# Designing an antibody Fv against a bacterial DUF2508 family protein

The target is a bacterial DUF2508 family protein, whose residues carry no prefix here: MFGKKKNPATYDEKYLLQELMMTKKAMYTAYSNLDNVTDPDLIDCYIYQLNSEQKRYNYLLAKAKESQLSASEF

The starting Fv has heavy (H:) and light (L:) chains, each numbered sequentially: VH: DVKLVESGGGLVKLGGSLKLSCAASGFKFSQYYMSWVRQTPEKRLELVATISPSGSFIYHPDTMKGRFTISRDNAKNTLYLQMSSLKSEDTALYYCARRLGKSVIGLAYWGQGTTLTVSS VL: DVVMTQTPLSLPVSLGDPASISCRSSQSLEYFVLFDSLHWYLQKPGQSPKLLIYKASNRASGVPDKFSGSGSGTDFTLKISRVEAEDQGVYFCSQSDWVLTTFGGGTKLEIK

Predicted starting complex, target first:
């Protein structure tokens, strides 16, 4: 049985900030790799990764605005 | 050194079809996203389509969906735009464009454009 | 999709005067977290658009330092410190994510 016993505000804030930071780092990594590759399929791979992380970041940022976290902390 | 030359424009009837080409030189064509951008008679710029380096990812704005197909031939360094079901709103100057870099997405290189006129 | 709004639509300027063009987006560009994805172009009469400023504030190669871009979020500005006859044309802003580009309606700059 899997149940969640957590303080919703505190739990959401902790994991939300961690996820934003991780997502931002993933985007920087994929972005930096683009300049170092020449194979079209591998370039596409990093572009797909960037698009995926961008959508996830947009979702997390919207959740952060709902909990009144500042975007400037990221 | 980057050169983009569009061709294939002309006068086409309502509902007609036309295929545009863009010859690219001066860079590794297969490493770059390519785009078609059009400029209307009112001088507004609109993205028509974007295609990934391998050709596996294609984006069309909703207003272009289903009527226009972007494609590329990396062996010939050529970008294409197949247009069908043409409407009077499609009358425009069509540009082939390339990004400044692989990670910098501003469109830095533009051809001279090729004109499509759709008549009744 | 993102809507880009430019003001003014027409900008008559005396030779040697400064000029300022505004661009506003319907969605904050902070969602493209790596850099502001706002770009500026100049299209001189009879020519293709030329990239002036990329990522809000970076001048493209060969662009004189009289052109400067600033702003963030939804509000961006292009400034020309001293307008010359060769600066006439239509200025466009644009927003891009990694595949989509949308353009502002343009600002026509003319020497009066």

Every structure and binding outcome below comes from prediction, and none has been measured.

## CDR-H2 and CDR-L1

What happens when the starting design, the first baseline, takes H:P53->F and L:F32->G? The pair is predicted to weaken binding and is dropped. H:P53 rests against P40 and I43, while L:F32 only grazes Q54. The mutant cannot be placed reliably on the target, so its contacts are unknown. A phenyl ring may be too bulky at H:53, but neither edit is tested alone.

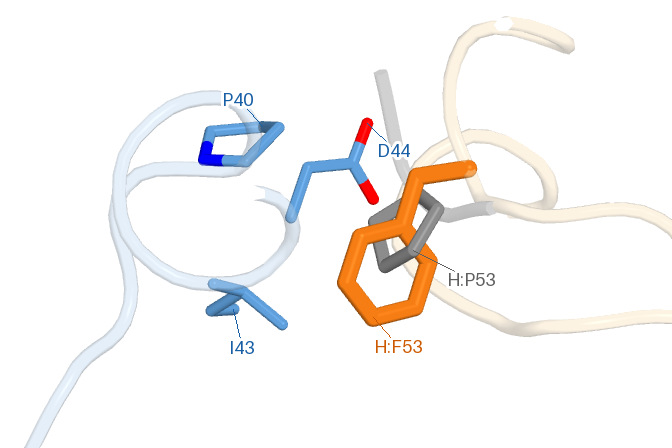
The H:P53->F edit beside P40, I43 and D44, with the old side chain in gray, the new one in orange and target residues in blue. These views use one predicted model apiece and draw its polar contacts as dashes; the description keeps to bonds found in a majority of the models.

How do H:S54->K and H:F57->S, both in CDR-H2, fare? This mutant scores above the baseline and replaces it. H:S54 touches P40 and hydrogen-bonds to D44, whereas lysine forms a salt bridge with D41. At H:57, ring packing against Y48 gives way to a hydrogen bond. H:Y33 also replaces H:S52 as a partner of D44, and H:K102 reaches I43. Polar groups plausibly suit this acidic stretch of helix, though either edit could be responsible.

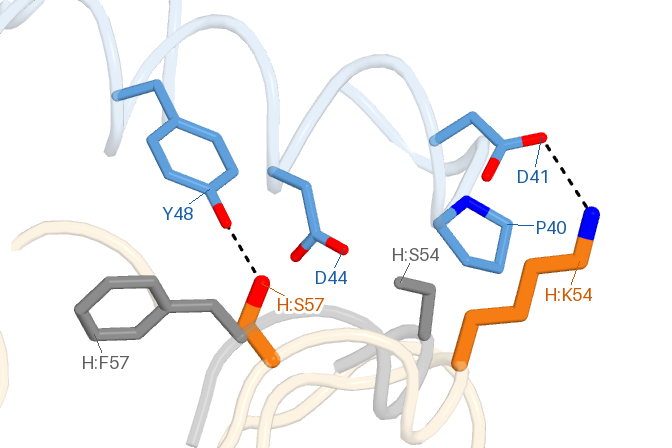
H:S54->K and H:F57->S with P40, D41, D44 and Y48.

What is the effect of H:S57->E together with L:F32->A and L:V33->G? Predicted binding is about the same, and the baseline stays. Glutamate keeps the hydrogen bond to Y48. Glycine gives up the valine's contacts with K24 and Y57, but L:A32 settles against M27 and Y57, which may compensate.

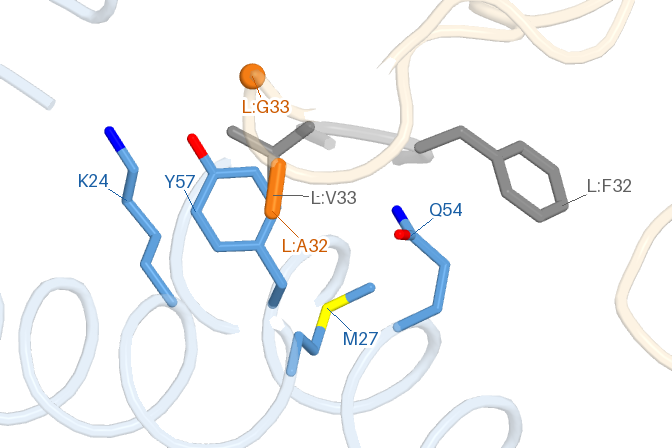
L:F32->A and L:V33->G near K24, M27, Q54 and Y57, with the old binder laid onto the new pose.

## The CDR3 loops and their neighbours

How does the interface respond to H:S103->I and L:L34->F? The predicted effect is negative, so neither is kept. In CDR-H3, H:S103 lies against Y31 and L34 and hydrogen-bonds to D35; isoleucine retains only the Y31 contact. Phenylalanine at L:34 meets M27, Y28 and Y31, just as leucine does. Losing the serine hydroxyl is therefore the likelier cause.

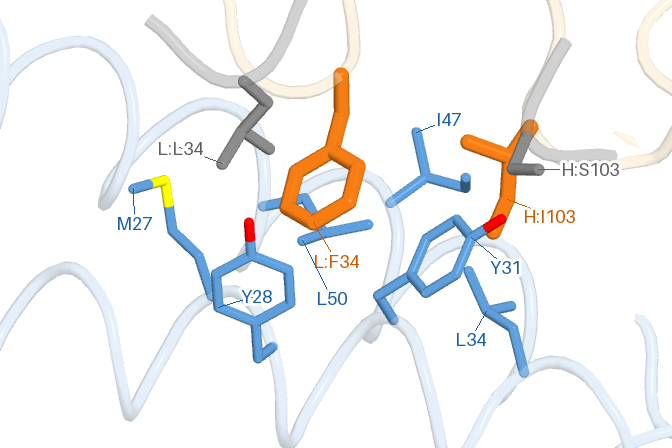
L:L34->F and H:S103->I near M27, Y28, Y31 and L34, with the old binder laid onto the new pose.

What follows from L:E30->Y and, in CDR-L3, L:W98->L? The pair is predicted to be tolerated, with no gain to carry forward. Tyrosine loses the glutamate's salt bridge to K65 and only brushes Q54. Leucine keeps the tryptophan's contacts with I47 and L50, but not those with Y31 and N51. New packing, including L:F32 against M27 and L50, may offset these losses.

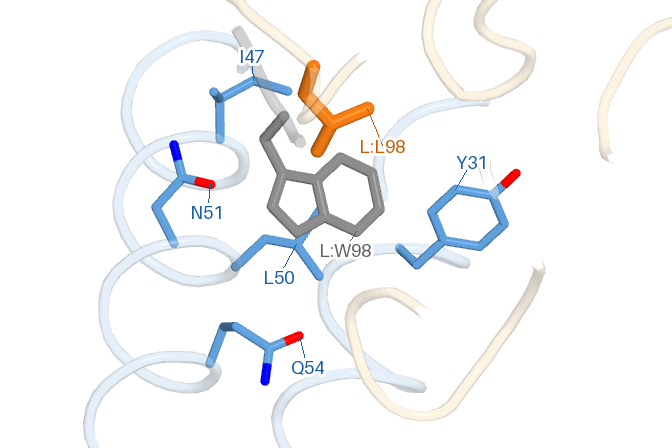
L:W98->L among Y31, I47, L50, N51 and Q54.

Where does a mutant with H:Q31->F, H:S57->G, H:S103->Y and L:Y31->F stand? It scores below the baseline and is set aside. In the baseline, H:Q31 meets T38 and I43, H:S57 bonds to Y48, H:S103 bonds to D35, and L:Y31 contacts Q54 and N58. No dependable model of the mutant complex emerges. Removing the serines' hydrogen bonds could matter, but the edits cannot be separated.

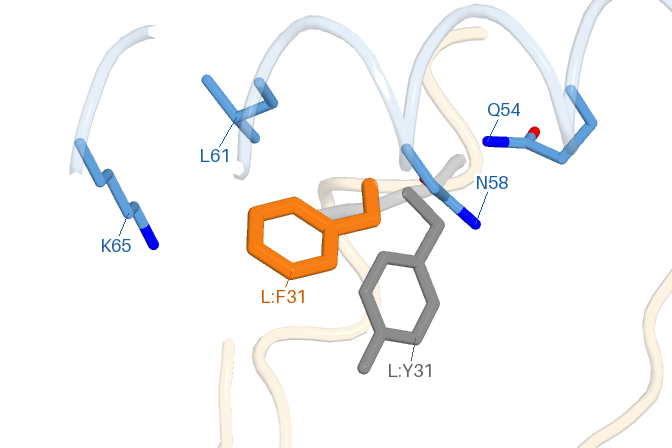
L:Y31->F with Q54, N58, L61 and K65.

Do L:V33->H and L:V99->I make a difference? Their predicted effect is neutral, and the baseline holds. Histidine only skims K24, where valine sits against both K24 and Y57. The larger isoleucine in CDR-L3 makes firmer contact with N51, and H:Y59 gains a hydrogen bond to Y48. Small gains and losses appear to cancel.

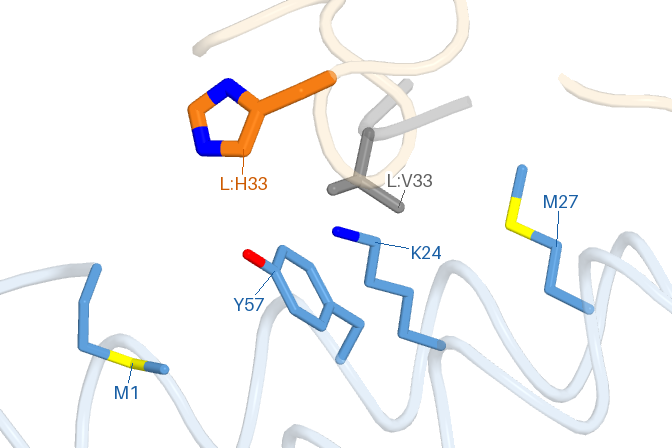
L:V33->H near K24, M27 and Y57.

## The CDR1 loops and adjoining heavy-chain contacts

What comes of combining H:S30->N, L:E30->D, L:Y31->F and L:V33->G? Together they are predicted to strengthen binding, and all enter the baseline. Asparagine sits more fully against P40 than serine does. The edited light-chain residues actually shed contacts: L:D30 lacks the K65 salt bridge, L:F31 keeps its Q54 packing but loses the backbone hydrogen bond and N58, and L:G33 leaves K24 and Y57. However, L:F32 now reaches K24 and M27, and H:K102 reaches L34. Glycine may let CDR-L1 resettle, although the same edit brings no net gain in its earlier combination.

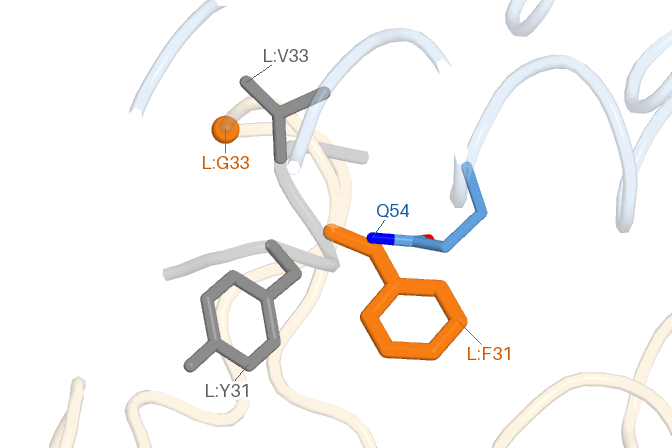
L:Y31->F and L:V33->G near Q54, with the old binder laid onto the new pose.

How do H:Y33->K, H:Y59->P and L:F32->Y compare with this baseline? They are predicted to impair binding severely and are discarded. Lysine still touches I47 but lacks the tyrosine's hydrogen bond to D44. Proline loses a faint Y48 contact, and L:Y32 loses both packing and a backbone hydrogen bond with K24. The binder also shifts, and H:S56 parts from D44. Disruption around D44 is a plausible cause, perhaps with proline distorting CDR-H2.

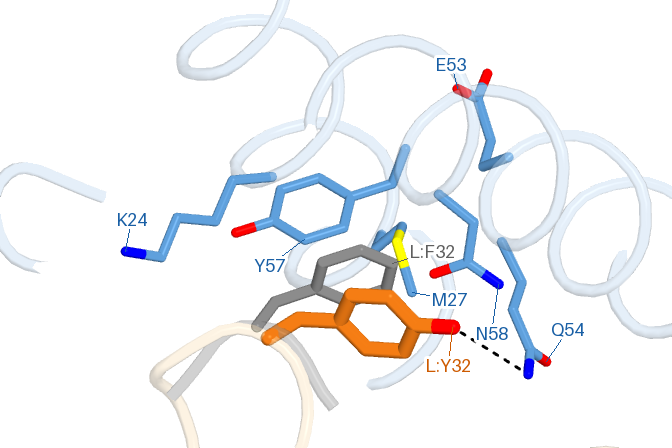
L:F32->Y among K24, M27, Q54 and Y57.

What about H:Y33->Q paired with L:F35->Y? This mutant scores about level with the baseline, which is retained. Glutamine loses the D44 hydrogen bond and most of the I47 contact, but H:S52 picks up a bond to D44. Either ring at L:35 lies against Y31. H:Y33 thus seems replaceable when CDR-H2 supplies D44 with another partner.

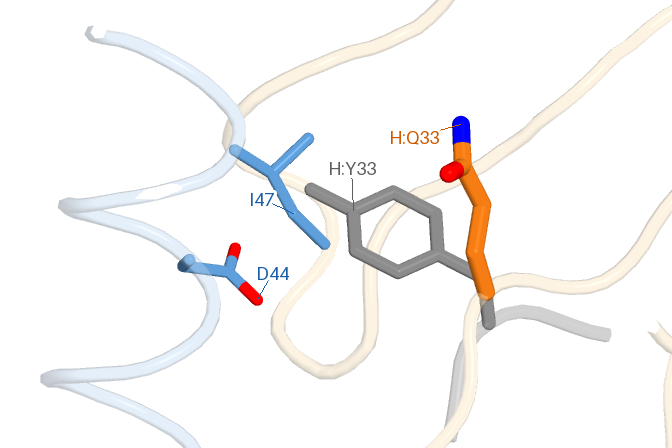
H:Y33->Q beside D44 and I47.

What do the hydrophobic edits H:N30->L, L:F32->W and L:F35->I do? They leave predicted binding essentially unchanged and are not adopted. Leucine preserves the P40 contact and isoleucine the Y31 contact. Tryptophan keeps K24, M27 and Y57 and adds Y31, while losing Q54 and the backbone bond to K24. These positions appear to accept several shapes.

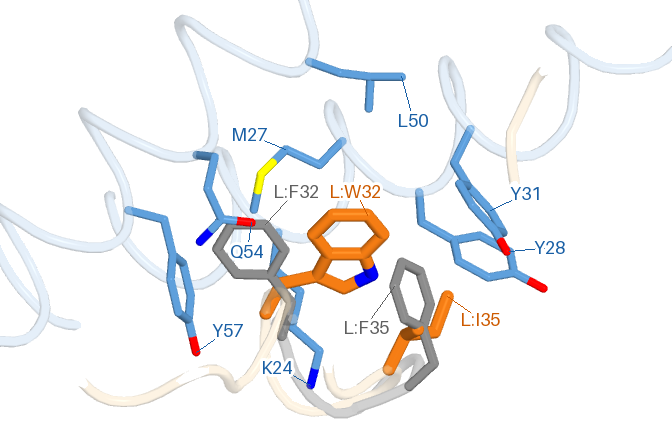
L:F32->W and L:F35->I with K24, M27, Y31 and Y57.

How does the design fare with H:Y33->G, H:S52->G and H:S103->D? The combination is predicted to be highly damaging, so the baseline stands. Before the edits, H:Y33 engages D44 and I47, H:S52 lies at the fringe of D44, and H:S103 bonds to D35 through side chain and backbone. The mutant's placement is too uncertain to read. Aspartate could repel D35, and the glycines remove side chains able to bond to D44.

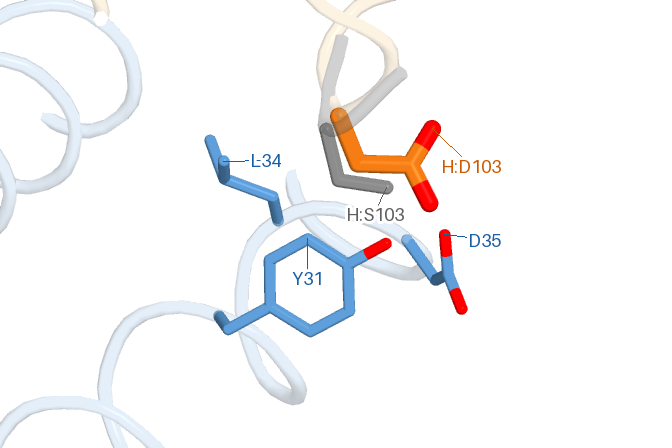
H:S103->D beside Y31, L34 and D35.

What results from H:N30->Y and L:V99->T? Both are predicted to be tolerated as a pair, without displacing the baseline. Tyrosine rests on P40 as asparagine does, and threonine stays as loosely associated with I47 and N51 as valine. The similar contacts fit the similar outcome.

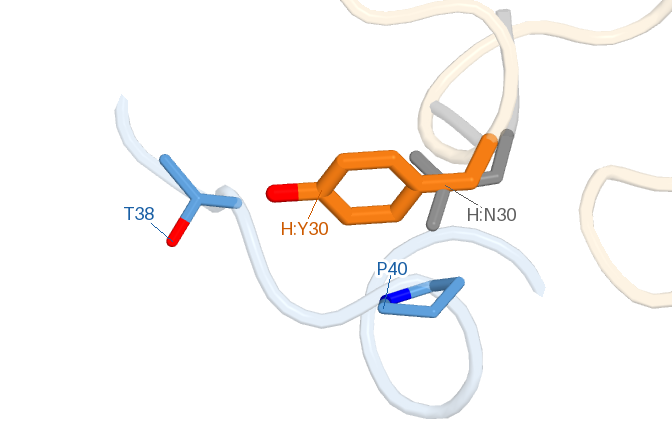
H:N30->Y next to T38 and P40.

## The surface from T38 to D44

What happens with H:Q31->A plus the reversions H:N30->S, H:K54->S and L:F31->Y? The predicted effect is strongly negative, and none is kept. Alanine loses the glutamine's hydrogen bond to the T38 backbone and most of its packing with T38 and I43, while H:S30 scarcely reaches P40. H:S54 trades the D41 salt bridge for a D44 hydrogen bond, and L:Y31 still meets Q54. Elsewhere, H:S103 loses its backbone bond to D35. Thinner CDR-H1 contact is a reasonable explanation, though no mutant isolates it.

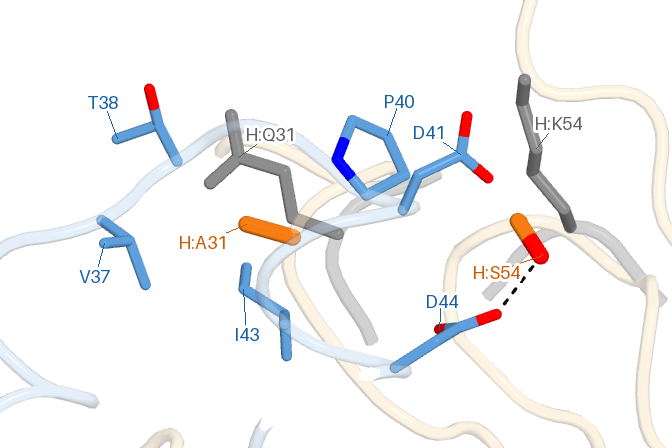
H:K54->S and H:Q31->A with T38, P40, D41, I43 and D44.

And how does H:K54->S fare alongside H:P53->A and L:F32->G? This mutant is predicted to improve binding greatly and becomes the baseline. Where proline touches only P40, alanine meets P40 and I43 and makes a backbone hydrogen bond to D44. H:S54 gives up the salt bridge but bonds to D44 through both backbone and side chain. H:S52 takes over from H:Y33 in bonding to D44, and H:S56 gains a bond to Y48. L:G32 keeps only traces of the ring's contacts with K24, M27, Q54 and Y57. Alanine has the backbone NH that proline lacks, so the gain may come from CDR-H2 cupping the D44 carboxylate, although the edits are only tested as a set.

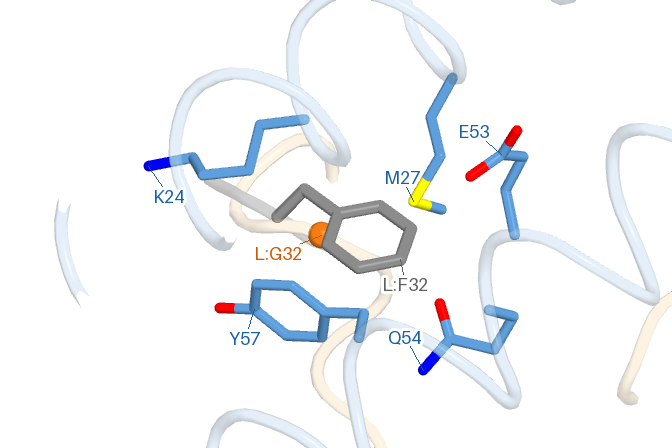
L:F32->G near K24, M27, Q54 and Y57.

## The whole interface

That mutant is the best design overall, with predicted binding far above that of the start: VH: DVKLVESGGGLVKLGGSLKLSCAASGFKFNQYYMSWVRQTPEKRLELVATISASGSSIYHPDTMKGRFTISRDNAKNTLYLQMSSLKSEDTALYYCARRLGKSVIGLAYWGQGTTLTVSS VL: DVVMTQTPLSLPVSLGDPASISCRSSQSLDFGGLFDSLHWYLQKPGQSPKLLIYKASNRASGVPDKFSGSGSGTDFTLKISRVEAEDQGVYFCSQSDWVLTTFGGGTKLEIK

It carries H:S30->N, H:P53->A, H:F57->S, L:E30->D, L:Y31->F, L:F32->G and L:V33->G, with H:54 back at its original serine. Its interface is modelled with confidence.

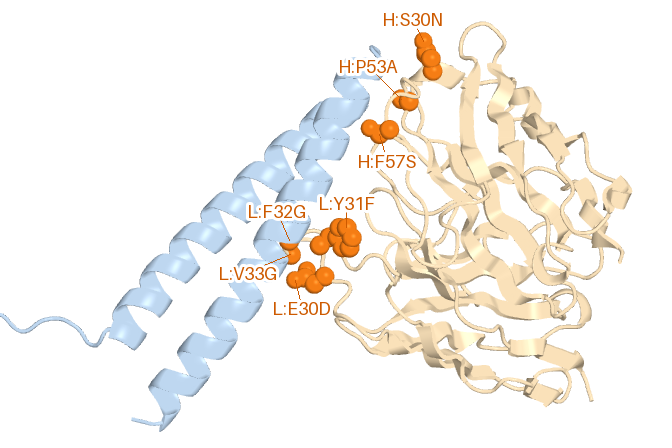
The final complex, with the target in pale blue, the binder in pale orange and side chains that differ from the start as orange spheres.

The predictions favor a CDR-H2 of small residues rich in hydrogen-bond donors. H:S52, the H:A53 backbone, H:S54 and H:S56 surround D44, while H:S56 and H:S57 bond to Y48. They also favor keeping H:Q31 against T38 and I43, and a small, neutral hydroxyl at H:103 facing D35, next to the bond from H:K102 to the V37 backbone.

The light chain supplies hydrophobic packing: L:L34 covers M27, Y28 and Y31, L:F35 meets Y31, and L:W98 spans Y31, I47, L50 and N51. In the combinations tried, H:30, L:35, L:98 and L:99 accept substitutes, and neither the K65 salt bridge nor bulk at L:32 and L:33 is needed.

The predictions disfavor mutants that put a large ring at H:53, place bulk or negative charge at H:103, replace H:Q31 with alanine or phenylalanine, or strip partners from D44 without supplying others. Each of these cautions is inferred from edits made in combination.